Side-chain changes in a minibinder against a Micrococcaceae protein

The target was the large polyvalent protein associated domain-containing protein from Micrococcaceae.

Target sequence, possibly a single domain of the protein: MTVYVSATDTAKLVKRTLKAQFPDTKFSVRTLKYAGGATVDVEWVHGPTTPAVDAIVKDFEGTAPDATGDFSDPITHTKDGQQIHYGARHIHTRRMITRATYESIQNEVIASLNIGLLHSQRIFPVPSLVLKEVPHFPAAQGDVHEFIRALAENRAELPD

Starting binder sequence: MFKFLFKSGGKEEFIFFISEEELKRFLKQFPKTKRGRRIKKRILKKFKKLGTVYISKRELELL

The predicted pose of the binder on its target:
């Protein structure tokens, strides 16, 4: 027998699970309804990295992209031998940052580039230090704001 | 000019604001509806608290 869990109840389970795993972080967990379904939207300030939160909430997602990426297929979850369908099609996560944090990361990136500019004949591998948190970021495909945001999503500890 | 960005490793599109002037200019385009006012109020509250705000494409599609 498969148990159905509504998007609203899914949001409650997600919030409880995140509070247990990250007790020092305040999560805003909201259900957003739209034509064709519902999502759970998870927001927090600084705190754990986006990948750390994603690793937890993926277990509550109600659908996964099909082979084409154009549609989503239902997922049957299993917990303690019980089959479960979650009513939220997707769970979206957003690690919010303060202006001060964004500017600090931006200045770090600029300072790293300026080190290379100040030594015109020697350019340190500036992206290697800054890219540690996002080793697969394709520098040629993004702009600087996408790069700074990727660092902010993946950086283990943000200033507070 | 406002550019949608992608969440790292995801497919969600959003616009990021760090300038109050640019945010207010963008928000002037919102419809004068109950939904438009509610979403605008929520966006401004986040910006006031943090100095930045993300506005998802999904939120804009609700307008």
């Amino acid at each position: 027998m498969t148990v159905y869990v509504s998007a609203t109840d899914t949001a409650k389970l997600v919030k409880r699970t995140l509070k247990a795993q990250f007790p020092d972080t305040k999560f805003s967990v909201r259900t957003l309804k739209y034509a064709g379904g519902a999502t759970v939207d998870v927001e927090w300030v600084h705190g754990p990295t986006t990948p750390a939160v994603d690793a937890i909430v993926k277990d509550f997602e109600g659908t996964a992209p099909d082979a084409t990426g154009d549609f989503s297929d239902p997922i049957t979850h299993t917990k303690d031998g019980q089959q479960i369908h979650y009513g939220a099609r997707h769970i979206h996560t957003r690690r919010m940052i303060t202006r001060a944090t964004y500017e600090s990361i931006q200045n770090e990136v600029i300072a790293s580039l300026n080190i290379g500019l100040l030594h015109s004949q020697r350019i340190f591998p500036v992206p290697s230090l800054v890219l540690k948190e996002v080793p697969h970021f394709p520098a040629a495909q993004g702009d600087v704001h996408e790069f700074i945001r990727a660092l902010a999503e993946n950086r283990a500890e943000l200033p507070d | 000019m406002f550019k949608f960005l992608f969440k790292s490793g995801g497919k969600e599109e959003f616009i990021f604001f760090i300038s109050e002037e640019e945010l207010k200019r963008f928000l002037k385009q919102f419809p004068k509806t109950k939904r438009g006012r509610r979403i605008k109020k929520r966006i401004l509250k986040k910006f006031k608290k943090l100095g930045t705000v993300y506005i998802s494409k999904r939120e804009l599609e609700l307008l």

Every structure described here, and every gain, loss or lack of effect, was estimated by computation rather than measured.

The first variant changed binder phenylalanine 4 to tyrosine, serine 19 to glutamate and threonine 52 to isoleucine. Modelled with the target, it seemed a much weaker binder than the starting design. Among these loop residues, Tyr4 grazed target His145 and Glu19 gained a salt bridge to target Arg99. Ile52 still lay against that arginine but, lacking a hydroxyl, lost threonine's hydrogen bond to the backbone of target Ile97. That loss may have mattered, although the binder also docked differently and no single change could be blamed.

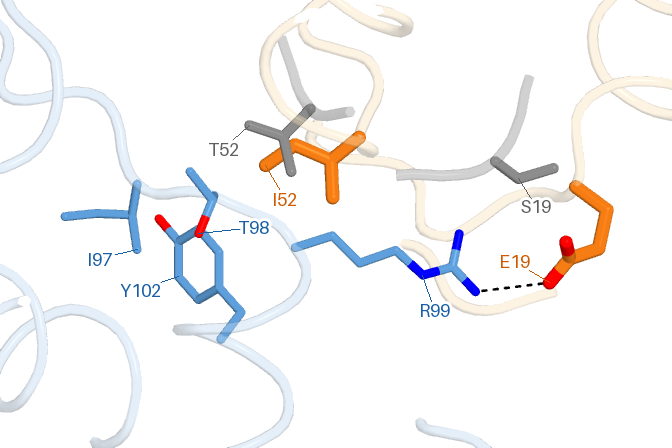
Threonine 52 to isoleucine and serine 19 to glutamate, with old side chains gray, new ones orange, and target Ile97, Thr98, Arg99 and Tyr102 blue. The close-ups each come from a single predicted structure, whose polar contacts are dashed; the discussion ignores those that don't recur across predictions.

With phenylalanine 47 changed to tyrosine, the binder was predicted to hold the target less avidly. Phe47, in the second helix, had only brushed target Arg99, and Tyr47 found no lasting partner. The binder shifted, gaining contacts through Phe4 and Ser8, while its Glu12, Phe14 and Phe16 lost contact with target Arg94, Arg149 and Tyr102, respectively. The cost therefore appeared to be indirect.

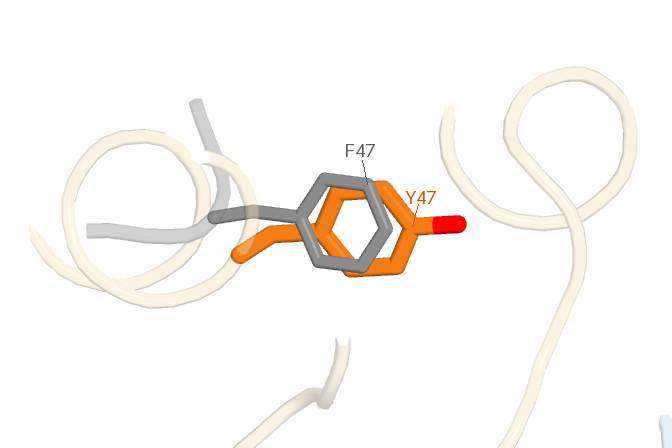
Phenylalanine 47 to tyrosine, with the old binder superimposed on the new pose and no target residue near enough to draw.

Changing lysine 3 to arginine, phenylalanine 4 to tyrosine and serine 19 to glutamate likely loosened binding, according to the prediction. Arg3 lost lysine's faint contact with target Asp143, Tyr4 settled against target His145 and Glu146 and hydrogen-bonded to the latter, and Glu19 again paired with target Arg99. However, binder Glu12, Phe14 and Phe16 lost the same contacts as in the previous variant, suggesting that new interactions did not make up for disturbing this second strand. The starting design remained the running best.

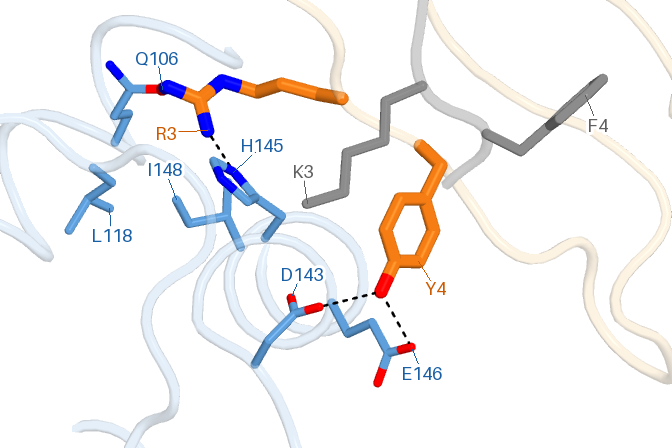
Phenylalanine 4 to tyrosine and lysine 3 to arginine, with the old binder superimposed on the new pose, near target Asp143, His145, Glu146 and Ile148.

The variant changing lysine 7 to glutamate, serine 8 to aspartate and arginine 58 to histidine seemed, in the modelled complex, a stronger binder. In the third helix, Arg58 had formed a salt bridge with target Asp41 but sat near the positive charge of target Arg94. His58 hydrogen-bonded to that aspartate and stayed against target His92, and its mostly neutral ring plausibly eased the repulsion. Position 7 gave up bonds to target Asp54 and Thr93, and position 8 its contacts with target Ala150 and Glu153, while binder Phe14 and Phe16 packed more extensively. The credit could not be divided, and all three changes entered the new running best.

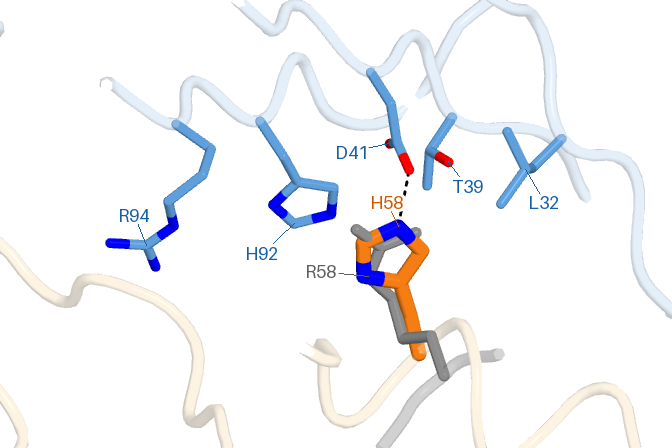
Arginine 58 to histidine, with target Leu32, Thr39, Asp41, His92 and Arg94.

With phenylalanine 2 changed to methionine, phenylalanine 16 to tryptophan and arginine 42 to isoleucine, the binder was expected to bind far less avidly. Position 2 had no stable contact in either form, and Ile42 removed a charge repulsion with target Arg30 but also most of the packing against it. Trp16 kept target Tyr102 and Arg149 as neighbours but lost Ile97. The larger ring may have fitted poorly, though it was not tested alone.

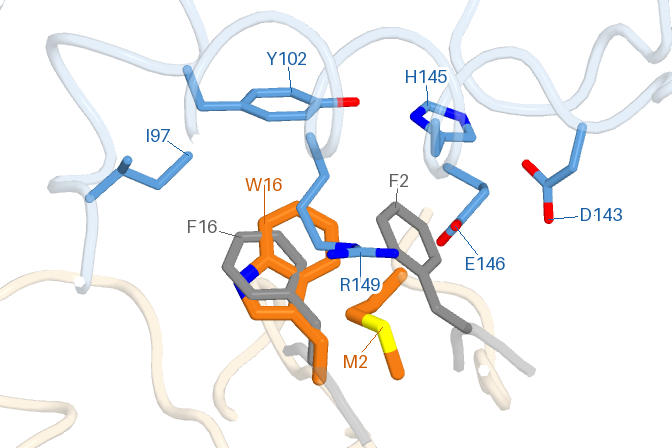
Phenylalanine 16 to tryptophan and phenylalanine 2 to methionine, with target Ile97, Tyr102, Asp143, His145, Glu146 and Arg149.

Changing tyrosine 54 to glutamate gave a binder computed to be looser than the running best. From the third strand, Tyr54 had lain against target Arg94, Met96, Arg149 and Glu153, hydrogen-bonding to the last. Glu54 gained a salt bridge to target Arg149 but no longer reached the methionine or the glutamate. A broad ring with a polar tip apparently suited this mixed surface better than a charge that matched only part of it.

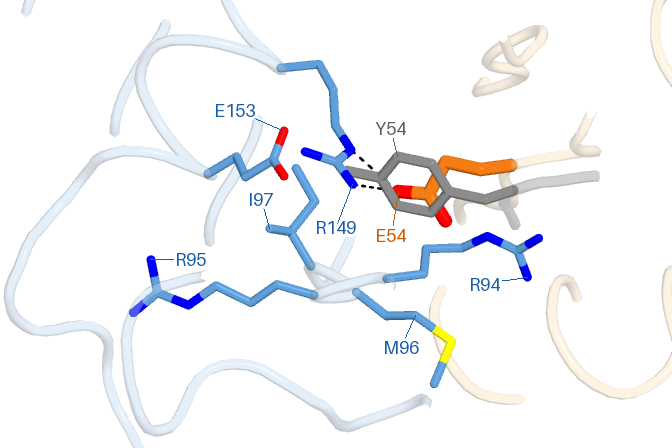
Tyrosine 54 to glutamate, with target Arg94, Met96, Arg149 and Glu153.

The leucine 62 to asparagine variant, modelled with the target, appeared to be a weaker binder. Leu62, in the third helix, had rested on target Leu32 and Tyr34, whereas Asn62 touched only the tyrosine. The polar amide was probably a poor partner for the target's leucine.

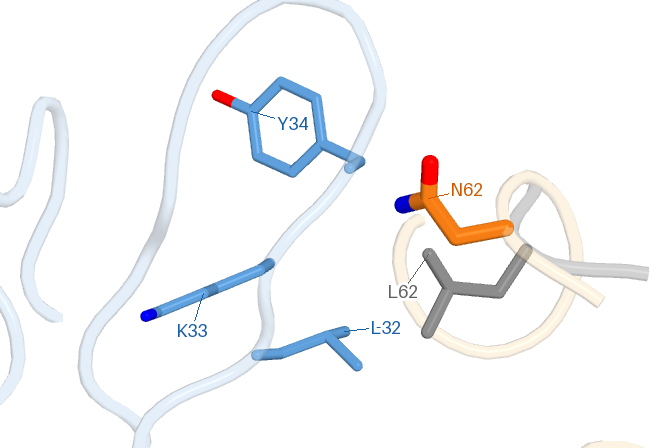
Leucine 62 to asparagine, with target Leu32, Lys33 and Tyr34.

With lysine 3 changed to arginine, leucine 5 to glutamate and leucine 62 to serine, the binder was predicted to bind about as before. Glu5, in the first strand, lost leucine's packing against target Glu146, but Arg3 made a backbone hydrogen bond to that residue. Ser62 kept contact with target Leu32 while losing Tyr34, and binder Arg35 gained a hydrogen bond to the backbone of target Lys33. Gains and losses may have cancelled, and the running best was unchanged.

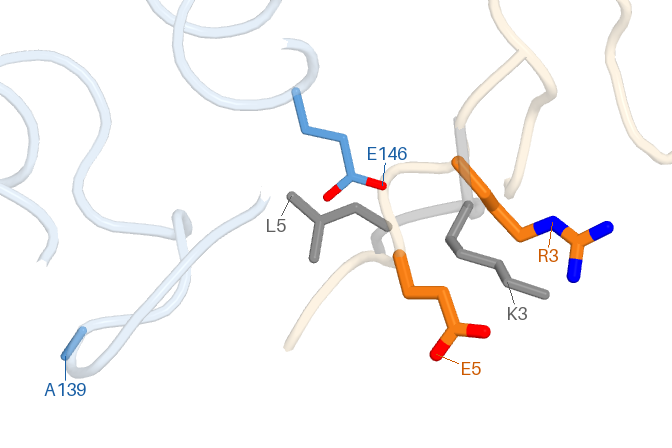
Lysine 3 to arginine and leucine 5 to glutamate, with target Ala139 and Glu146.

Changing lysine 46 to histidine likely made the modelled complex looser. Lys46 had reached from the second helix to form a salt bridge with target Glu43. The shorter, largely uncharged histidine leaned on target Met96 instead. The lost ion pair was a plausible cause, even though a new one formed between binder Glu59 and target Arg30.

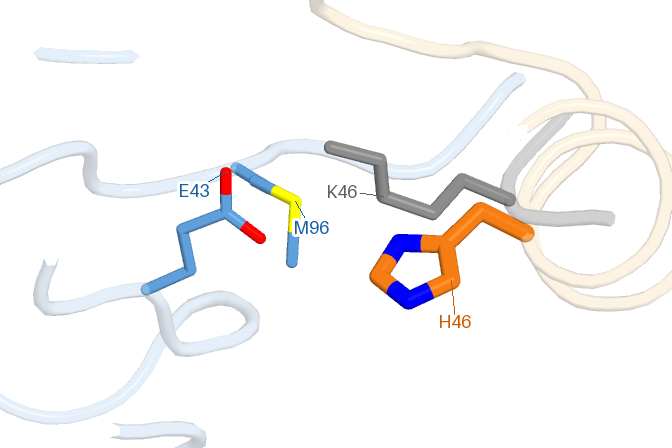
Lysine 46 to histidine, with target Glu43 and Met96.

The variant changing isoleucine 18 to tryptophan, threonine 52 to tryptophan and leucine 62 to glutamate seemed a weaker binder when modelled. Both loop tryptophans widened their contacts, Trp18 to target Pro125 and His145, and Trp52 to target Thr98 and Tyr102. Glu62 paired with target Arg30 but left target Tyr34. As the binder shifted, its Leu5, Glu12 and Phe16 lost interactions with target Glu146, His92 and Ile97, respectively. The added bulk may have come at the expense of fit elsewhere.

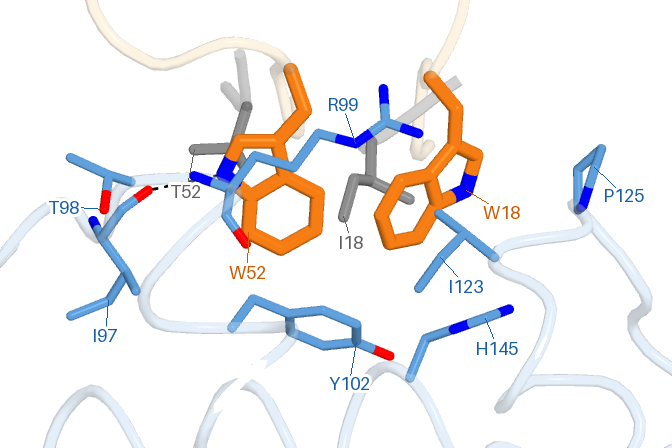
Threonine 52 to tryptophan and isoleucine 18 to tryptophan, with target Ile97, Thr98, Arg99, Tyr102, Pro125 and His145.

With lysine 3 changed to arginine on its own, the binder was predicted to bind more avidly, and this variant became the running best. The loop residue kept its positive charge and merely traded a glancing contact with target Glu146 for one with target Asp143, so the contacts did not explain the gain. The same change had appeared in earlier combinations, where its companions may have hidden a benefit.

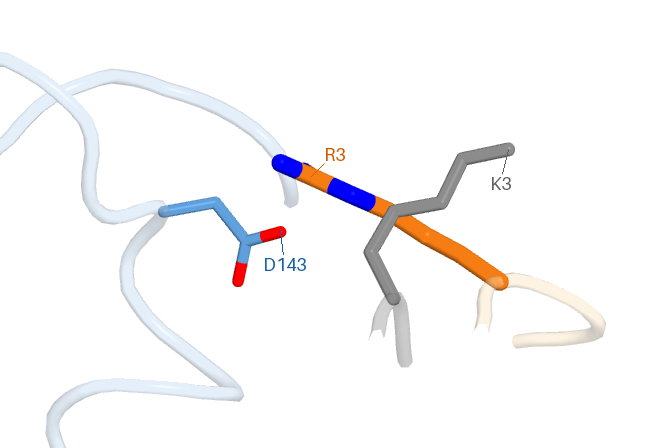
Lysine 3 to arginine, with target Asp143.

Changing isoleucine 18 to arginine, lysine 46 to aspartate and leucine 62 to valine gave a binder expected to be much looser than the new running best. Arg18 kept the backbone hydrogen bond to target Arg99 but lost isoleucine's packing against that residue and target Tyr102. Asp46 reversed the charge that had paired with target Glu43, and the shorter Val62 no longer held target Leu32. Any of these losses could have contributed.

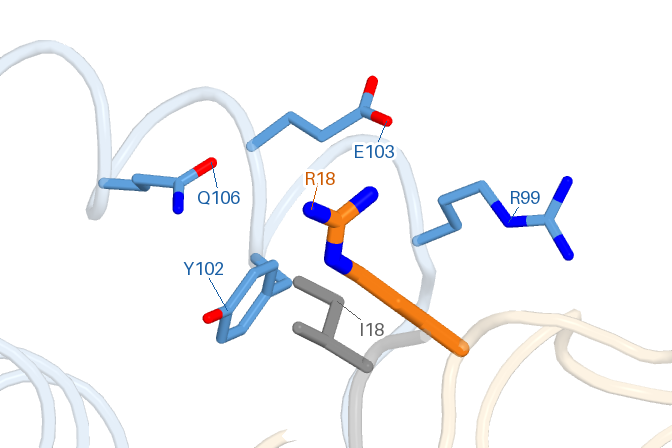
Isoleucine 18 to arginine, with target Arg99, Tyr102, Glu103 and Gln106.

The leucine 50 to isoleucine variant, in its computed complex, seemed a much weaker binder. At the end of the second helix, both residues nestled against target Val45, Met96 and Thr98 and made a main-chain hydrogen bond with target Arg99. The differences lay elsewhere: binder Asp8 left target His136, Ile18 stopped packing against target Arg99, and Tyr54 lost its hydrogen bond to target Glu153. Isoleucine branches closer to the backbone, and that shape may have nudged the whole binder out of position.

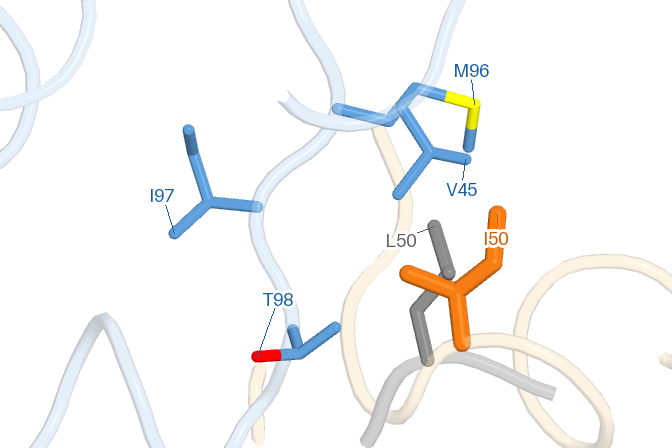
Leucine 50 to isoleucine, with target Val45, Met96, Ile97 and Thr98.

With aspartate 8 changed to alanine, lysine 11 to glutamine and tyrosine 54 to phenylalanine, the binder was predicted to bind far less avidly. In the running best, Asp8 touched target His136 and hydrogen-bonded to target Asn154, Lys11 bonded to target Asp54 and Thr93, and Tyr54 hydrogen-bonded to target Glu153. The variant could not be placed reliably on the target, so its contacts were unknown. Removing the two charges and the hydroxyl together may have stripped away polar anchors.

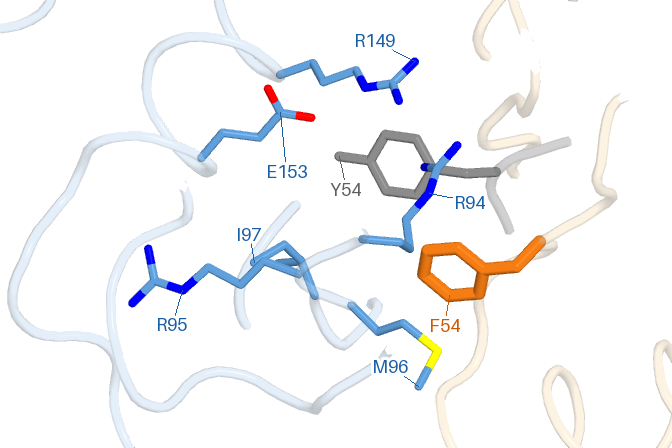
Tyrosine 54 to phenylalanine, with target Arg94, Met96, Arg149 and Glu153.

Changing leucine 62 to isoleucine likely made the binder much looser, as modelled. Either side chain lay against target Leu32, and the overall pose held. Binder Glu12 replaced Glu7 as the salt-bridge partner of target Arg94, while Asp8 lost target His136 and Phe16 lost target Arg149. The local contacts did not account for so large an effect.

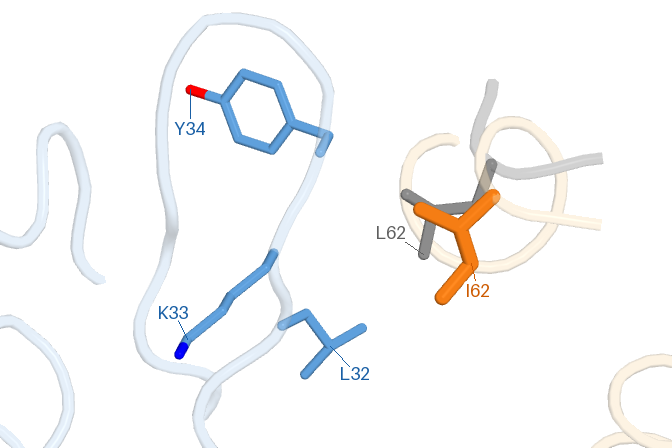
Leucine 62 to isoleucine, with target Leu32, Lys33 and Tyr34.

With aspartate 8 changed to glycine, the binder was expected to bind far less avidly. Gly8 kept neither the contact with target His136 nor the hydrogen bond to target Asn154. The binder shifted, and its neighbouring Leu5 and Glu7 lost their packing against target Glu146 and salt bridge to target Arg94, respectively. Aspartate probably helped to tether this loop, and glycine's flexibility may have compounded its loss.

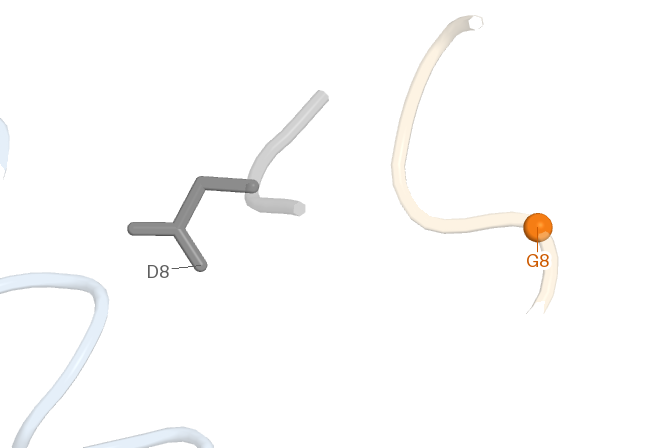
Aspartate 8 to glycine, with the old binder superimposed on the new pose and no target residue near enough to draw.

The best design overall carried lysine 3 to arginine, lysine 7 to glutamate, serine 8 to aspartate and arginine 58 to histidine. It was predicted to bind much more strongly than the starting design, and its interface was modelled with confidence.

Final binder sequence: MFRFLFEDGGKEEFIFFISEEELKRFLKQFPKTKRGRRIKKRILKKFKKLGTVYISKHELELL

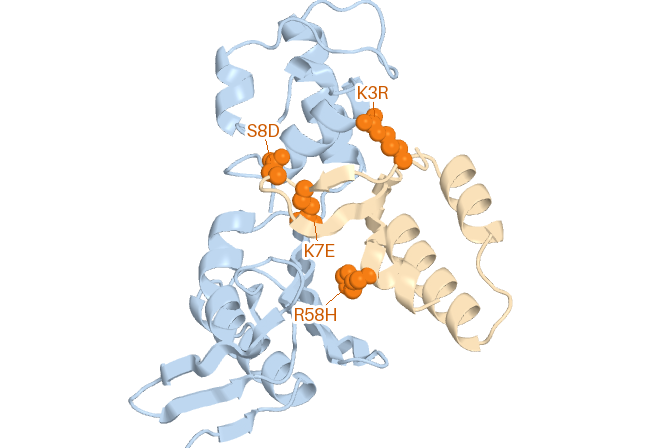
The whole final complex, with the target pale blue, the binder pale orange and the side chains that differ from the start as orange spheres.

Taken together, the predictions favored closely fitted hydrophobic side chains on the binder: Leu50 against target Val45, Met96 and Thr98, Ile18 against target Arg99 and Tyr102, and Leu62 against target Leu32. They also favored aromatic rings at binder positions 14, 16 and 54, spread over target Arg94, Ile97, Tyr102 and Arg149, with Tyr54 bonding to target Glu153. Binder residues 18, 50, 51 and 52 added backbone-mediated hydrogen bonds to target Arg99 and Ile97. Around this centre, the preferred polar pairings were binder Lys46 with target Glu43, Asp8 with target Asn154, Glu7 with target Arg94, Lys11 with target Asp54, and His58 with target Asp41, along with arginine at binder position 3. The evidence was most direct at interface positions 8, 46, 50, 54 and 62 and at position 3, each of which was changed alone.

The predictions disfavored isoleucine in place of binder Leu50 or Leu62, glycine at position 8, glutamate at position 54, tyrosine at position 47 and loss of the positive charge at position 46. Combinations that put tryptophan at positions 16, 18 or 52 also fared worse, and a new salt bridge was seldom enough to offset disturbed packing elsewhere.